Biochemist: An arginine stands out at one end of this largely helical, hydrophobic site. The target is an archaeal large polyvalent protein associated domain-containing protein, and its partner is an 82-residue minibinder.

Target: MCYRRVITLKRYEKMNNTPIAPQKKGFLEDKIRGFTSRARESIRSPVTRFFTEPLAYLAAYANAAYGHNASYVGIEGQEPNWGNPVVLAQTALPYVMELMSDSLRSRDAASGQPKKGAQILEYATTALQAVIVAGNALAALYYTPLTGGIMRTALDSTLGPGTSANLDSTIMQAYGVPPNPLVPAGIAAANFYALSERMGKK

Starting binder: DDDDLDEKERDILKLLIILLSFFRTALTEHFRYNQEEYDKIYGDGGDDEDRRRSRRFFFLFLYFWDFLFTYIIIKILKVVKK

Predicted complex (target, then binder):
Amino acid sequence: MCYRRVITLKRYEKMNNTPIAPQKKGFLEDKIRGFTSRARESIRSPVTRFFTEPLAYLAAYANAAYGHNASYVGIEGQEPNWGNPVVLAQTALPYVMELMSDSLRSRDAASGQPKKGAQILEYATTALQAVIVAGNALAALYYTPLTGGIMRTALDSTLGPGTSANLDSTIMQAYGVPPNPLVPAGIAAANFYALSERMGKK
Amino acid sequence: DDDDLDEKERDILKLLIILLSFFRTALTEHFRYNQEEYDKIYGDGGDDEDRRRSRRFFFLFLYFWDFLFTYIIIKILKVVKK
């Protein structure tokens, strides 16, 4: 990788026209004197995250609301289900929880390590997002013809004939949308993207 | 190093508890409403095996979301009230 070049500019201990610093780098780290750091790159660009994360969640929400209405445009009386609490709990809720977590984390960053409240909120947000990713990835596989056929056969063989048909009907009723692998895939992708960006993985 | 939450942390965690409680209620009502609509449409067969299996799956979905949100709320509430 090449993050390393950055060390060169850092700025090390003191700045040039502010109190002595030969070089300056990101802001996490070396700055540094007390600020110690951690990887100064634990932070991604706020501008990029400010735009791409809400766009990912909005796209997943709209796709899920219109996924019930892929038929809306040409089919009788169906409209986007903008108020579906299952869709909102898997899109808007994790996003709002992440905003709340960012509020605490940004305050704690000035003083070093996150405090207990920020950690609790990060744990709750991460737990919800991980559950959403796992369940929706399974749902996307279940509604993909190739893998879904295998999963339905396994269900019917293990739990008795008709099991997958009843599960399909129950899922459609519980979510209010037709079986569509793109809806859970979008929800999983948005939550996975948000989780990956917070964890600093790239 | 401090043992307890400060005021901003308490306020934000209380807000989270309210938000999670709202969604828990909304999800419970959503699943109950949808089960009632399902029973109106497909309930003419009486108590056959297919209806009982669908009710089990429906309660599993409802129970999972209810348990998840309640568990998170209780854990946060214990910390907020210490």
């Amino acid at each position: 990788m090449c993050y390393r070049r950055v060390i060169t500019l850092k700025r090390y201990e003191k700045m040039n026209n502010t109190p002595i610093a030969p070089q300056k780098k990101g802001f996490l780290e070396d700055k540094i004197r007390g600020f110690t750091s951690r990887a100064r790159e634990s932070i991604r660009s706020p501008v990029t995250r400010f735009f791409t994360e809400p766009l990912a969640y909005l796209a997943a929400y709209a796709n899920a609301a219109y996924g019930h209405n892929a038929s809306y445009v040409g089919i009788e009386g169906q409209e986007p289900n903008w108020g579906n609490p299952v869709v909102l709990a898997q899109t808007a809720l994790p996003y709002v929880m992440e905003l709340m977590s960012d509020s605490l984390r940004s305050r704690d960053a000035a003083s070093g390590q996150p405090k207990k409240g920020a950690q609790i909120l990060e744990y709750a947000t991460t737990a919800l997002q991980a559950v959403i990713v796992a369940g929706n990835a399974l749902a996307a596989l279940y509604y993909t013809p190739l893998t879904g056929g295998i999963m339905r056969t396994a269900l019917d063989s293990t739990l008795g004939p008709g099991t997958s048909a009843n599960l399909d009907s129950t899922i459609m009723q519980a979510y209010g949308v037709p079986p569509n692998p793109l809806v859970p895939a979008g929800i999983a992708a948005a939550n996975f993207y948000a989780l990956s960006e917070r964890m600093g993985k790239k | 190093d401090d043992d307890d939450l400060d005021e901003k942390e308490r306020d934000i965690l209380k807000l989270l508890i309210i938000l999670l409680s709202f969604f828990r209620t909304a999800l419970t009502e959503h699943f109950r409403y949808n089960q009632e609509e399902y029973d109106k449409i497909y309930g003419d067969g009486g108590d056959d095996e297919d209806r009982r299996r669908s009710r089990r799956f429906f309660f599993l979905f409802l129970y999972f979301w209810d348990f998840l949100f309640t568990y998170i709320i209780i854990k946060i509430l214990k910390v907020v009230k210490k």

Structural biologist: That is target R107, which forms salt bridges with binder D6 and E9. The binder's first helix runs from there past target M100 and L93 to P85, and its second lies against target T170 and V131. Every structure here is predicted, and every verdict on binding is computed from those models rather than measured.

Biochemist: Is the binder mutant L13F/F23Y/E37Y an upgrade or a downgrade?

Structural biologist: A large predicted downgrade. F13 reaches target G117 and L121, but binder L15 and L16 lose hydrophobic contacts. Y23 keeps the phenylalanine's partners, target L88, A89 and L93, where a hydroxyl may be unwelcome. Y37 adds little.

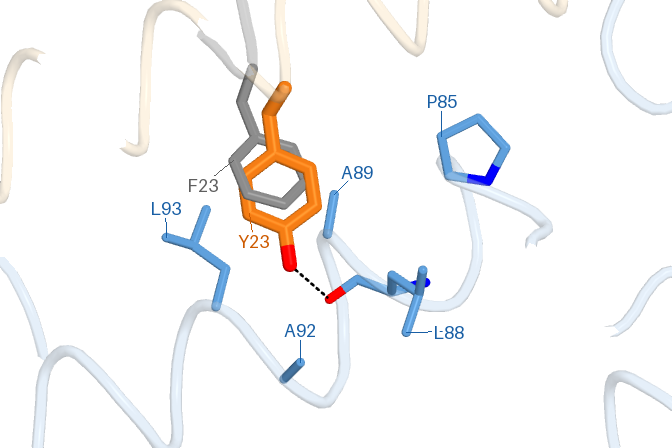
F23Y near target L88, A89 and L93, with the old side chain gray, the new one orange and target residues blue. These views use one predicted model apiece and draw its polar contacts as dashes; the description keeps to bonds found in a majority of the models.

Biochemist: If L5I/E9R/D50E were built, would it beat the parent, our best design so far?

Structural biologist: Probably not; it falls far short, with no reliable modelled placement. In the parent, E9 pairs with target R107 and sits against K115. An arginine would plausibly repel both, though the other changes may contribute.

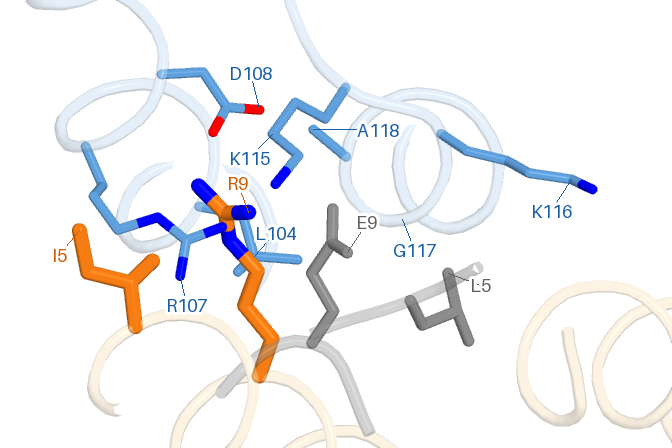
E9R and L5I laid onto the parent's pose, near target R107, K115 and K116.

Biochemist: Does F23M/N34V/W65Y bind more tightly?

Structural biologist: No, about as tightly in the prediction. Flexible, nonpolar M23 keeps target L88, A89 and L93 and adds P85. V34 gives up hydrogen bonds to target Q173 and A174, and Y65 leaves Q90, with no net cost.

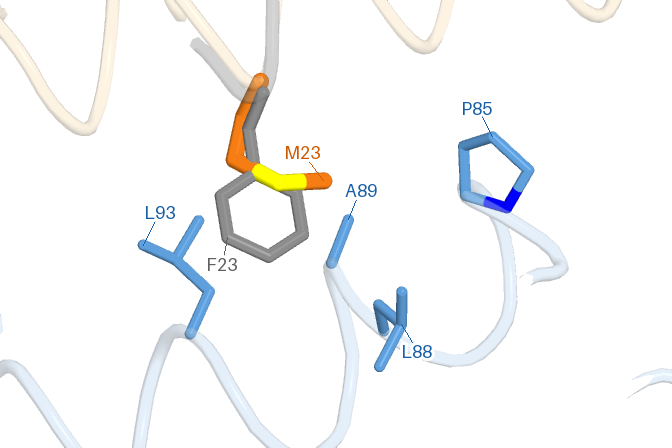
F23M beside target P85, L88, A89 and L93.

Biochemist: Should I worry about E9Q/L16I/W65F?

Structural biologist: Yes, predicted binding is far worse, and the complex is uncertain. Q9 lacks the charge that pairs with target R107, while β-branched I16 may fit poorly where leucine meets target M97, M100 and L121. Either could be responsible, as could F65.

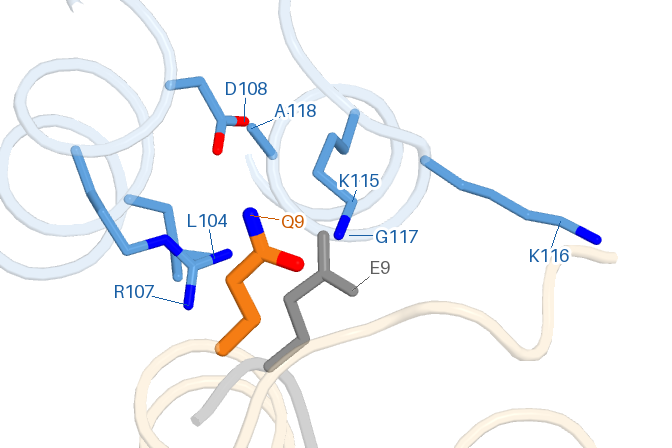
E9Q overlaid on the parent's pose, near target R107, K115 and G117.

Biochemist: Upgrade or downgrade for D3L/E49V/F57Y?

Structural biologist: A predicted downgrade. L3 only grazes the target and V49 stays clear. Y57 keeps target T163, N166, L167 and T170, while binder H30 loses its hydrogen bond to the A174 backbone. The added hydroxyl is a suspect, but the contacts don't settle it.

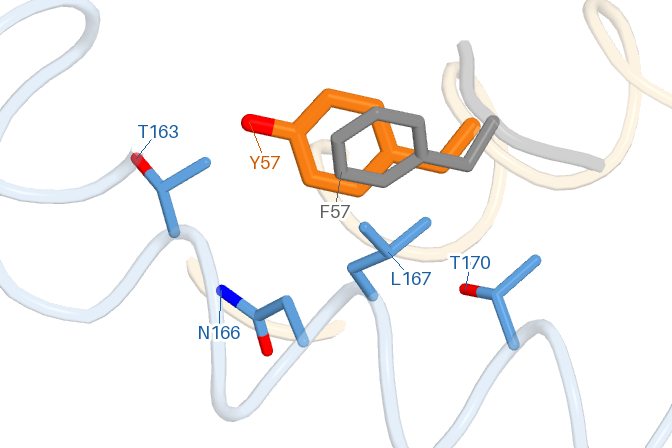
F57Y among target T163, N166, L167 and T170.

Biochemist: Would L16I/F23V/F57Q outdo the parent?

Structural biologist: Probably not; the models put it far behind. I16 retains its partners, but the smaller V23 no longer reaches target L88, and Q57 merely brushes N166 and T170. Removing both rings probably leaves too little surface buried.

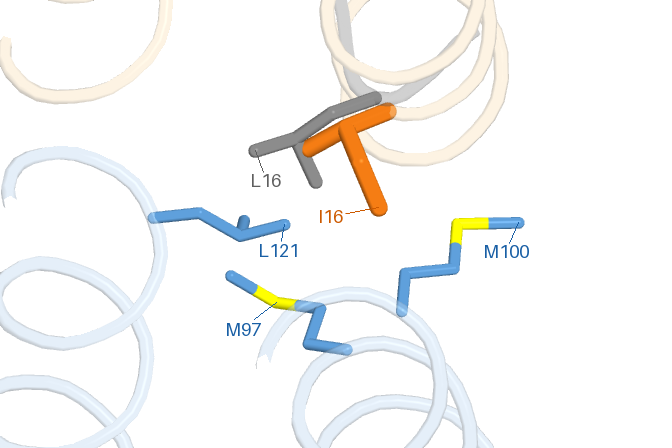
L16I against target M97, M100 and L121.

Biochemist: Is binding any tighter with L5M/L27Y/Y38F?

Structural biologist: No, it is predicted to be much weaker, without a dependable binding position. The parent's L27 nestles against target P85, V86 and A89, where tyrosine may be too bulky. The changes beside target K116 and Q173 can't be excluded.

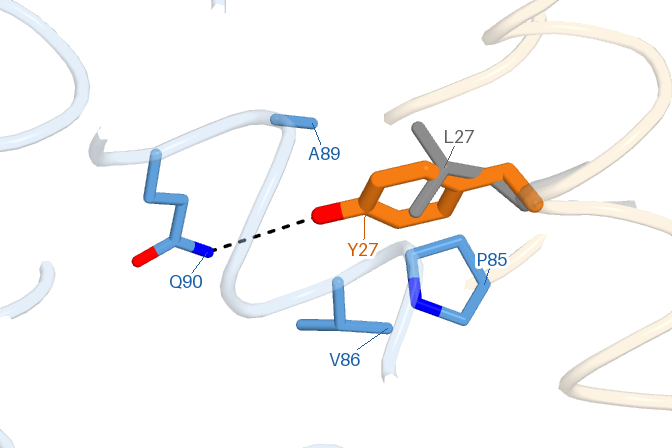
L27Y near target P85, V86, A89 and Q90.

Biochemist: Might A26Y/N34S/F69V wreck binding?

Structural biologist: Yes, the prediction is far worse and gives no trustworthy arrangement. Y26 could crowd target P85, and V69 may fall short of L93, which phenylalanine reaches. S34 may lose hydrogen bonds, although the mutant with V34 managed without them.

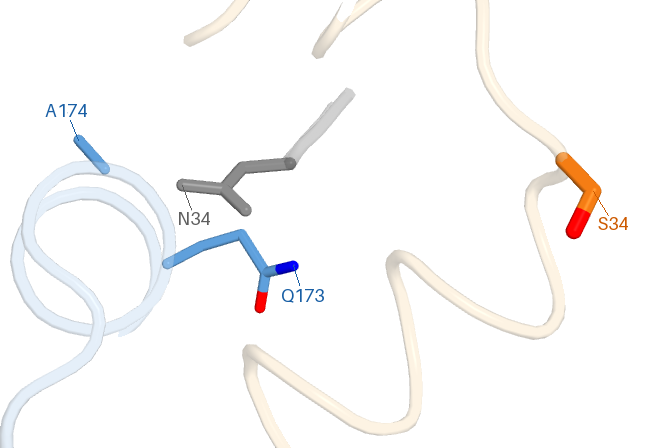
N34S placed on the parent's pose, beside target Q173 and A174.

Biochemist: Which way does D6E/F58T/F61S go?

Structural biologist: Down, in the models. F61 covers target L167, T170 and I171, and little serine abandons that patch. Position 58 is marginal before and after. E6 keeps the salt bridge to target K115, but neither it nor E9 now pairs with R107, so both ends of the interface suffer.

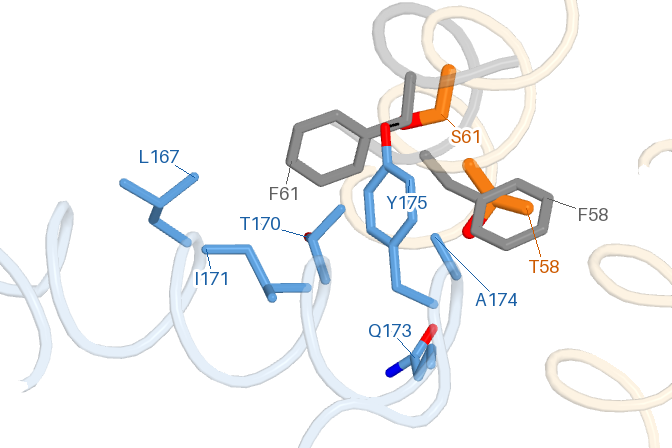
F61S and F58T near target L167, T170, I171 and A174.

Biochemist: Suppose D3N/L15F/F23W were made. Would it win?

Structural biologist: Probably not; it is computed to be far worse. N3 stays peripheral, and F15 still meets target M100. W23 adds target A92 and a hydrogen bond to the P85 backbone, yet binder L16 loses L121 and F57 loses T163. The larger rings may shift the binder.

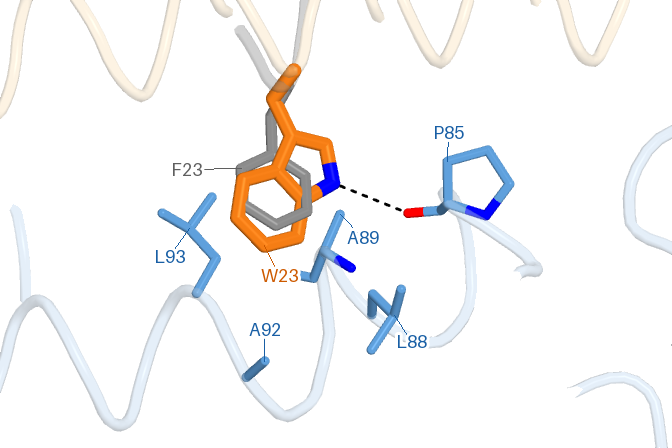
F23W among target P85, L88, A89, A92 and L93.

Biochemist: Does I12L/L27I/R53P hold the target more tightly?

Structural biologist: No, predicted binding is about level. L12 keeps target M100 and L104, and I27 keeps P85 and V86 while losing A89. P53 still touches target N166, so the arginine's lost hydrogen bond to the P161 backbone seems dispensable.

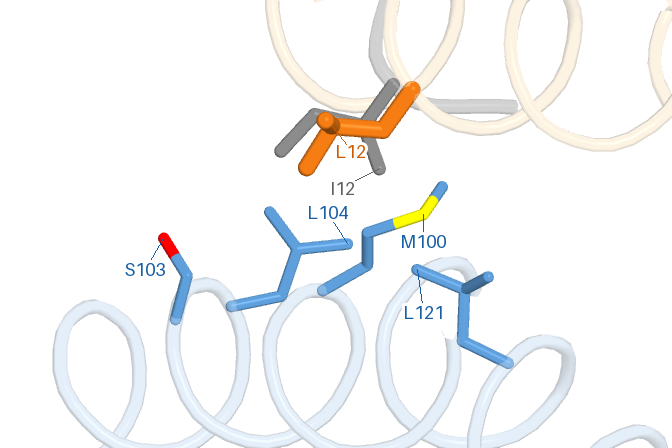
I12L beside target M100 and L104.

Biochemist: Is I12V/S54H/I76L cause for concern?

Structural biologist: No, it should enhance binding, and it becomes the parent. S54 hardly reaches the target, whereas H54 rests on T170 and hydrogen-bonds to Q173 and, through its backbone, N166. That is the likeliest gain, since V12 keeps the same partners and L76 remains marginal.

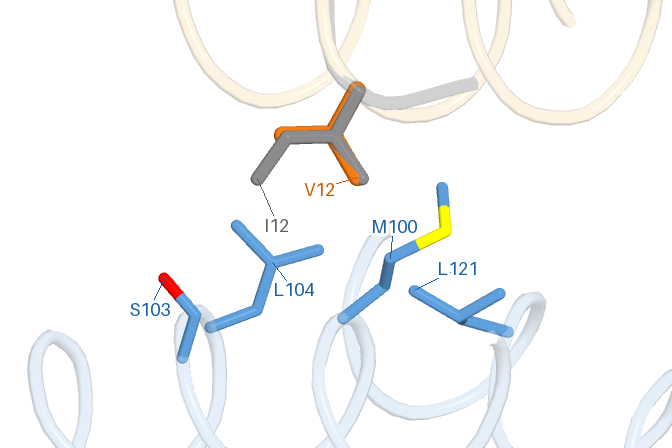
I12V next to target M100, L104 and L121.

Biochemist: Is R53L/F58T/K81N a step up or down?

Structural biologist: A predicted step up, so these changes carry forward too. L53 trades the hydrogen bond to target P161 for contact with N166. Binder D50 gains a hydrogen bond to N166, and H54 reaches S169. T58 loses target A174, and N81 makes no lasting contact. A closer fit around N166 may outweigh the losses near A174.

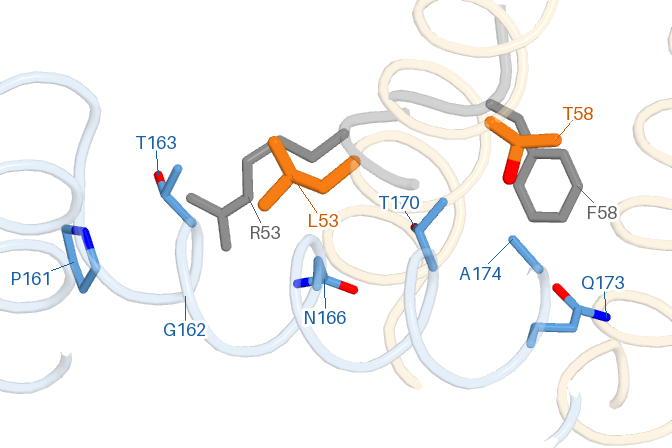
R53L and F58T near target P161, N166, T170 and A174.

Biochemist: Would V12N/L16W/L20I beat that parent?

Structural biologist: Probably not; it ranks far lower, and the models cannot place it with confidence. The original residues meet target L93, M97, M100 and L104. Polar N12 seems ill suited to that greasy surface, and W16 may be too large.

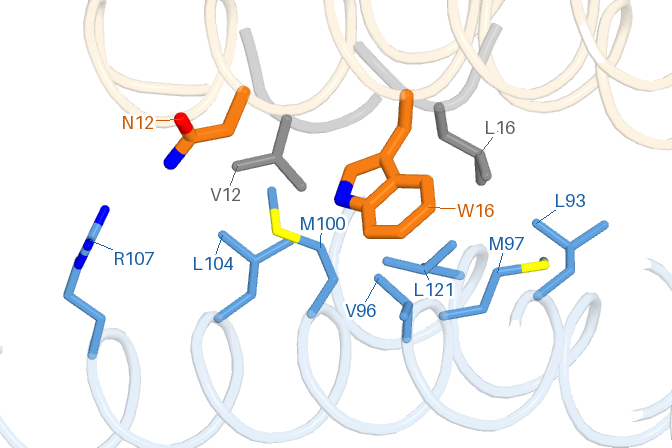
L16W and V12N along target M97, M100, L104 and L121.

Biochemist: Does L19N/L53N/F57Y tighten binding?

Structural biologist: No, predicted binding is much looser. N19 loses the leucine's hydrophobic contacts with target L93 and V96, and Y57 loses T163 and L167. N53 still touches target N166, but binder D50's hydrogen bond to it disappears. Lost nonpolar contact is a plausible cause.

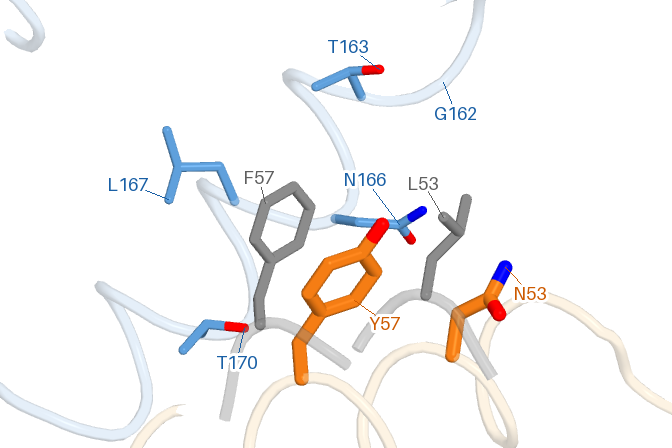
F57Y and L53N around target T163, N166, L167 and T170.

Biochemist: Should I fear for binding with I72L/K75F/V79A?

Structural biologist: No, it is expected to improve, making this the new parent. Positions 72 and 75 previously have no stable contact. Now L72 meets target A124, F75 lies against I120 and Y123, and A79 keeps I120. Binder Y71 also hydrogen-bonds to Y123, and L13 gains L121. Covering more of this hydrophobic patch probably explains the gain.

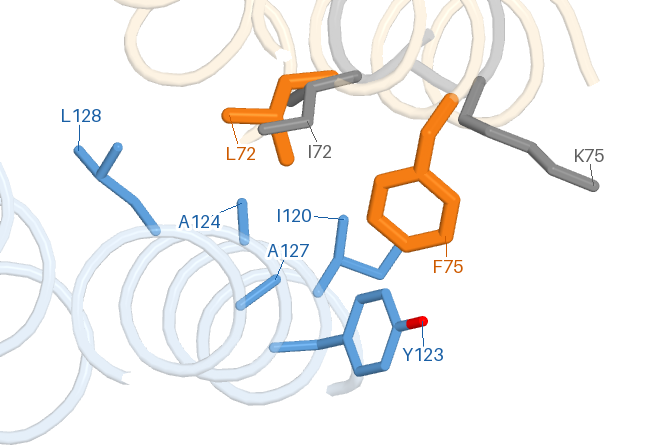
I72L and K75F facing target I120, Y123 and A124.

Biochemist: Is H54N/F75K/A79V an upgrade?

Structural biologist: It is a large predicted downgrade. K75 loses target I120 and Y123, V79 only skims I120, and binder Y71's hydrogen bond goes. N54 hydrogen-bonds to target T170 but gives up Q173. Both recently gained patches weaken together, so the blame can't be divided.

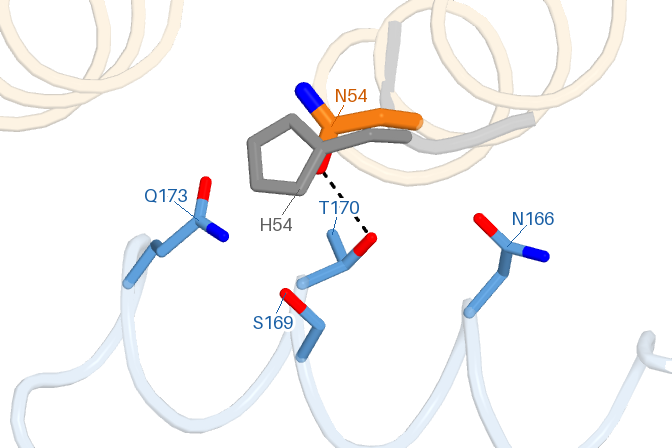
H54N near target N166, S169, T170 and Q173.

Biochemist: If L53K/H54N/L68V were built, would it come out ahead?

Structural biologist: Probably not; it is predicted to fall short. K53 stays against target N166, but the shorter V68 loosens its hold on V131. N54 hydrogen-bonds to target S169 and T170, yet again lacks the histidine's snug contact and its link to Q173, which may matter more.

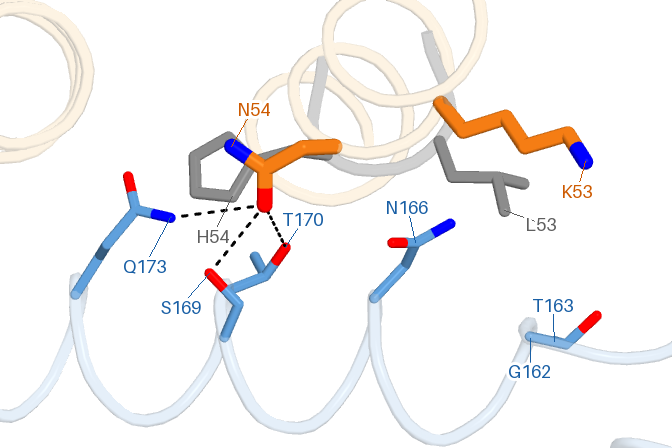
H54N and L53K beside target N166, S169, T170 and Q173.

Biochemist: Which design is best overall?

Structural biologist: The one carrying I12V/R53L/S54H/F58T/I72L/K75F/I76L/V79A/K81N. Its modelled interface is confident, and its predicted binding is far better than the starting design's.

Final binder: DDDDLDEKERDVLKLLIILLSFFRTALTEHFRYNQEEYDKIYGDGGDDEDRRLHRRFTFLFLYFWDFLFTYLIIFLLKAVNK

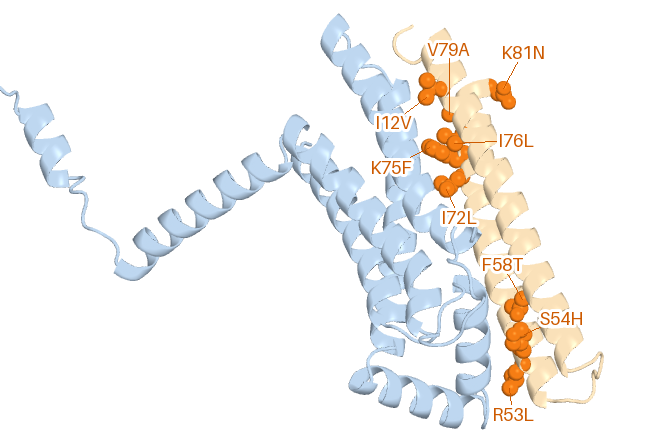
The final complex, with the target pale blue, the binder pale orange and side chains that differ from the start as orange spheres.

Biochemist: So what does this target want from a binder?

Structural biologist: The changes come in groups, so individual preferences are inferences. On the binder's first helix, the predictions favor a nonpolar stripe: a modest aliphatic residue at 12, leucines at 16, 19 and 20, phenylalanine or methionine at 23, and leucine or isoleucine at 27. That stripe covers the target from P85 to L104. Acidic D6 and E9 complement target R107 and K115 at its end.

On the second helix, they favor phenylalanines at 57 and 61 over target L167 and T170, leucine at 53 beside N166, and histidine at 54 reaching Q173. Further along, they favor L68 against target V131, and L72 and F75, with a small A79, over target I120, Y123 and A124.

The predictions argue against removing or reversing the charge at binder position 9, putting polar residues into the nonpolar stripe, or enlarging 16, 23 or 27. They also disfavor tyrosine at 57, asparagine at 54, and replacing the rings at 57, 61 or 75 with polar side chains.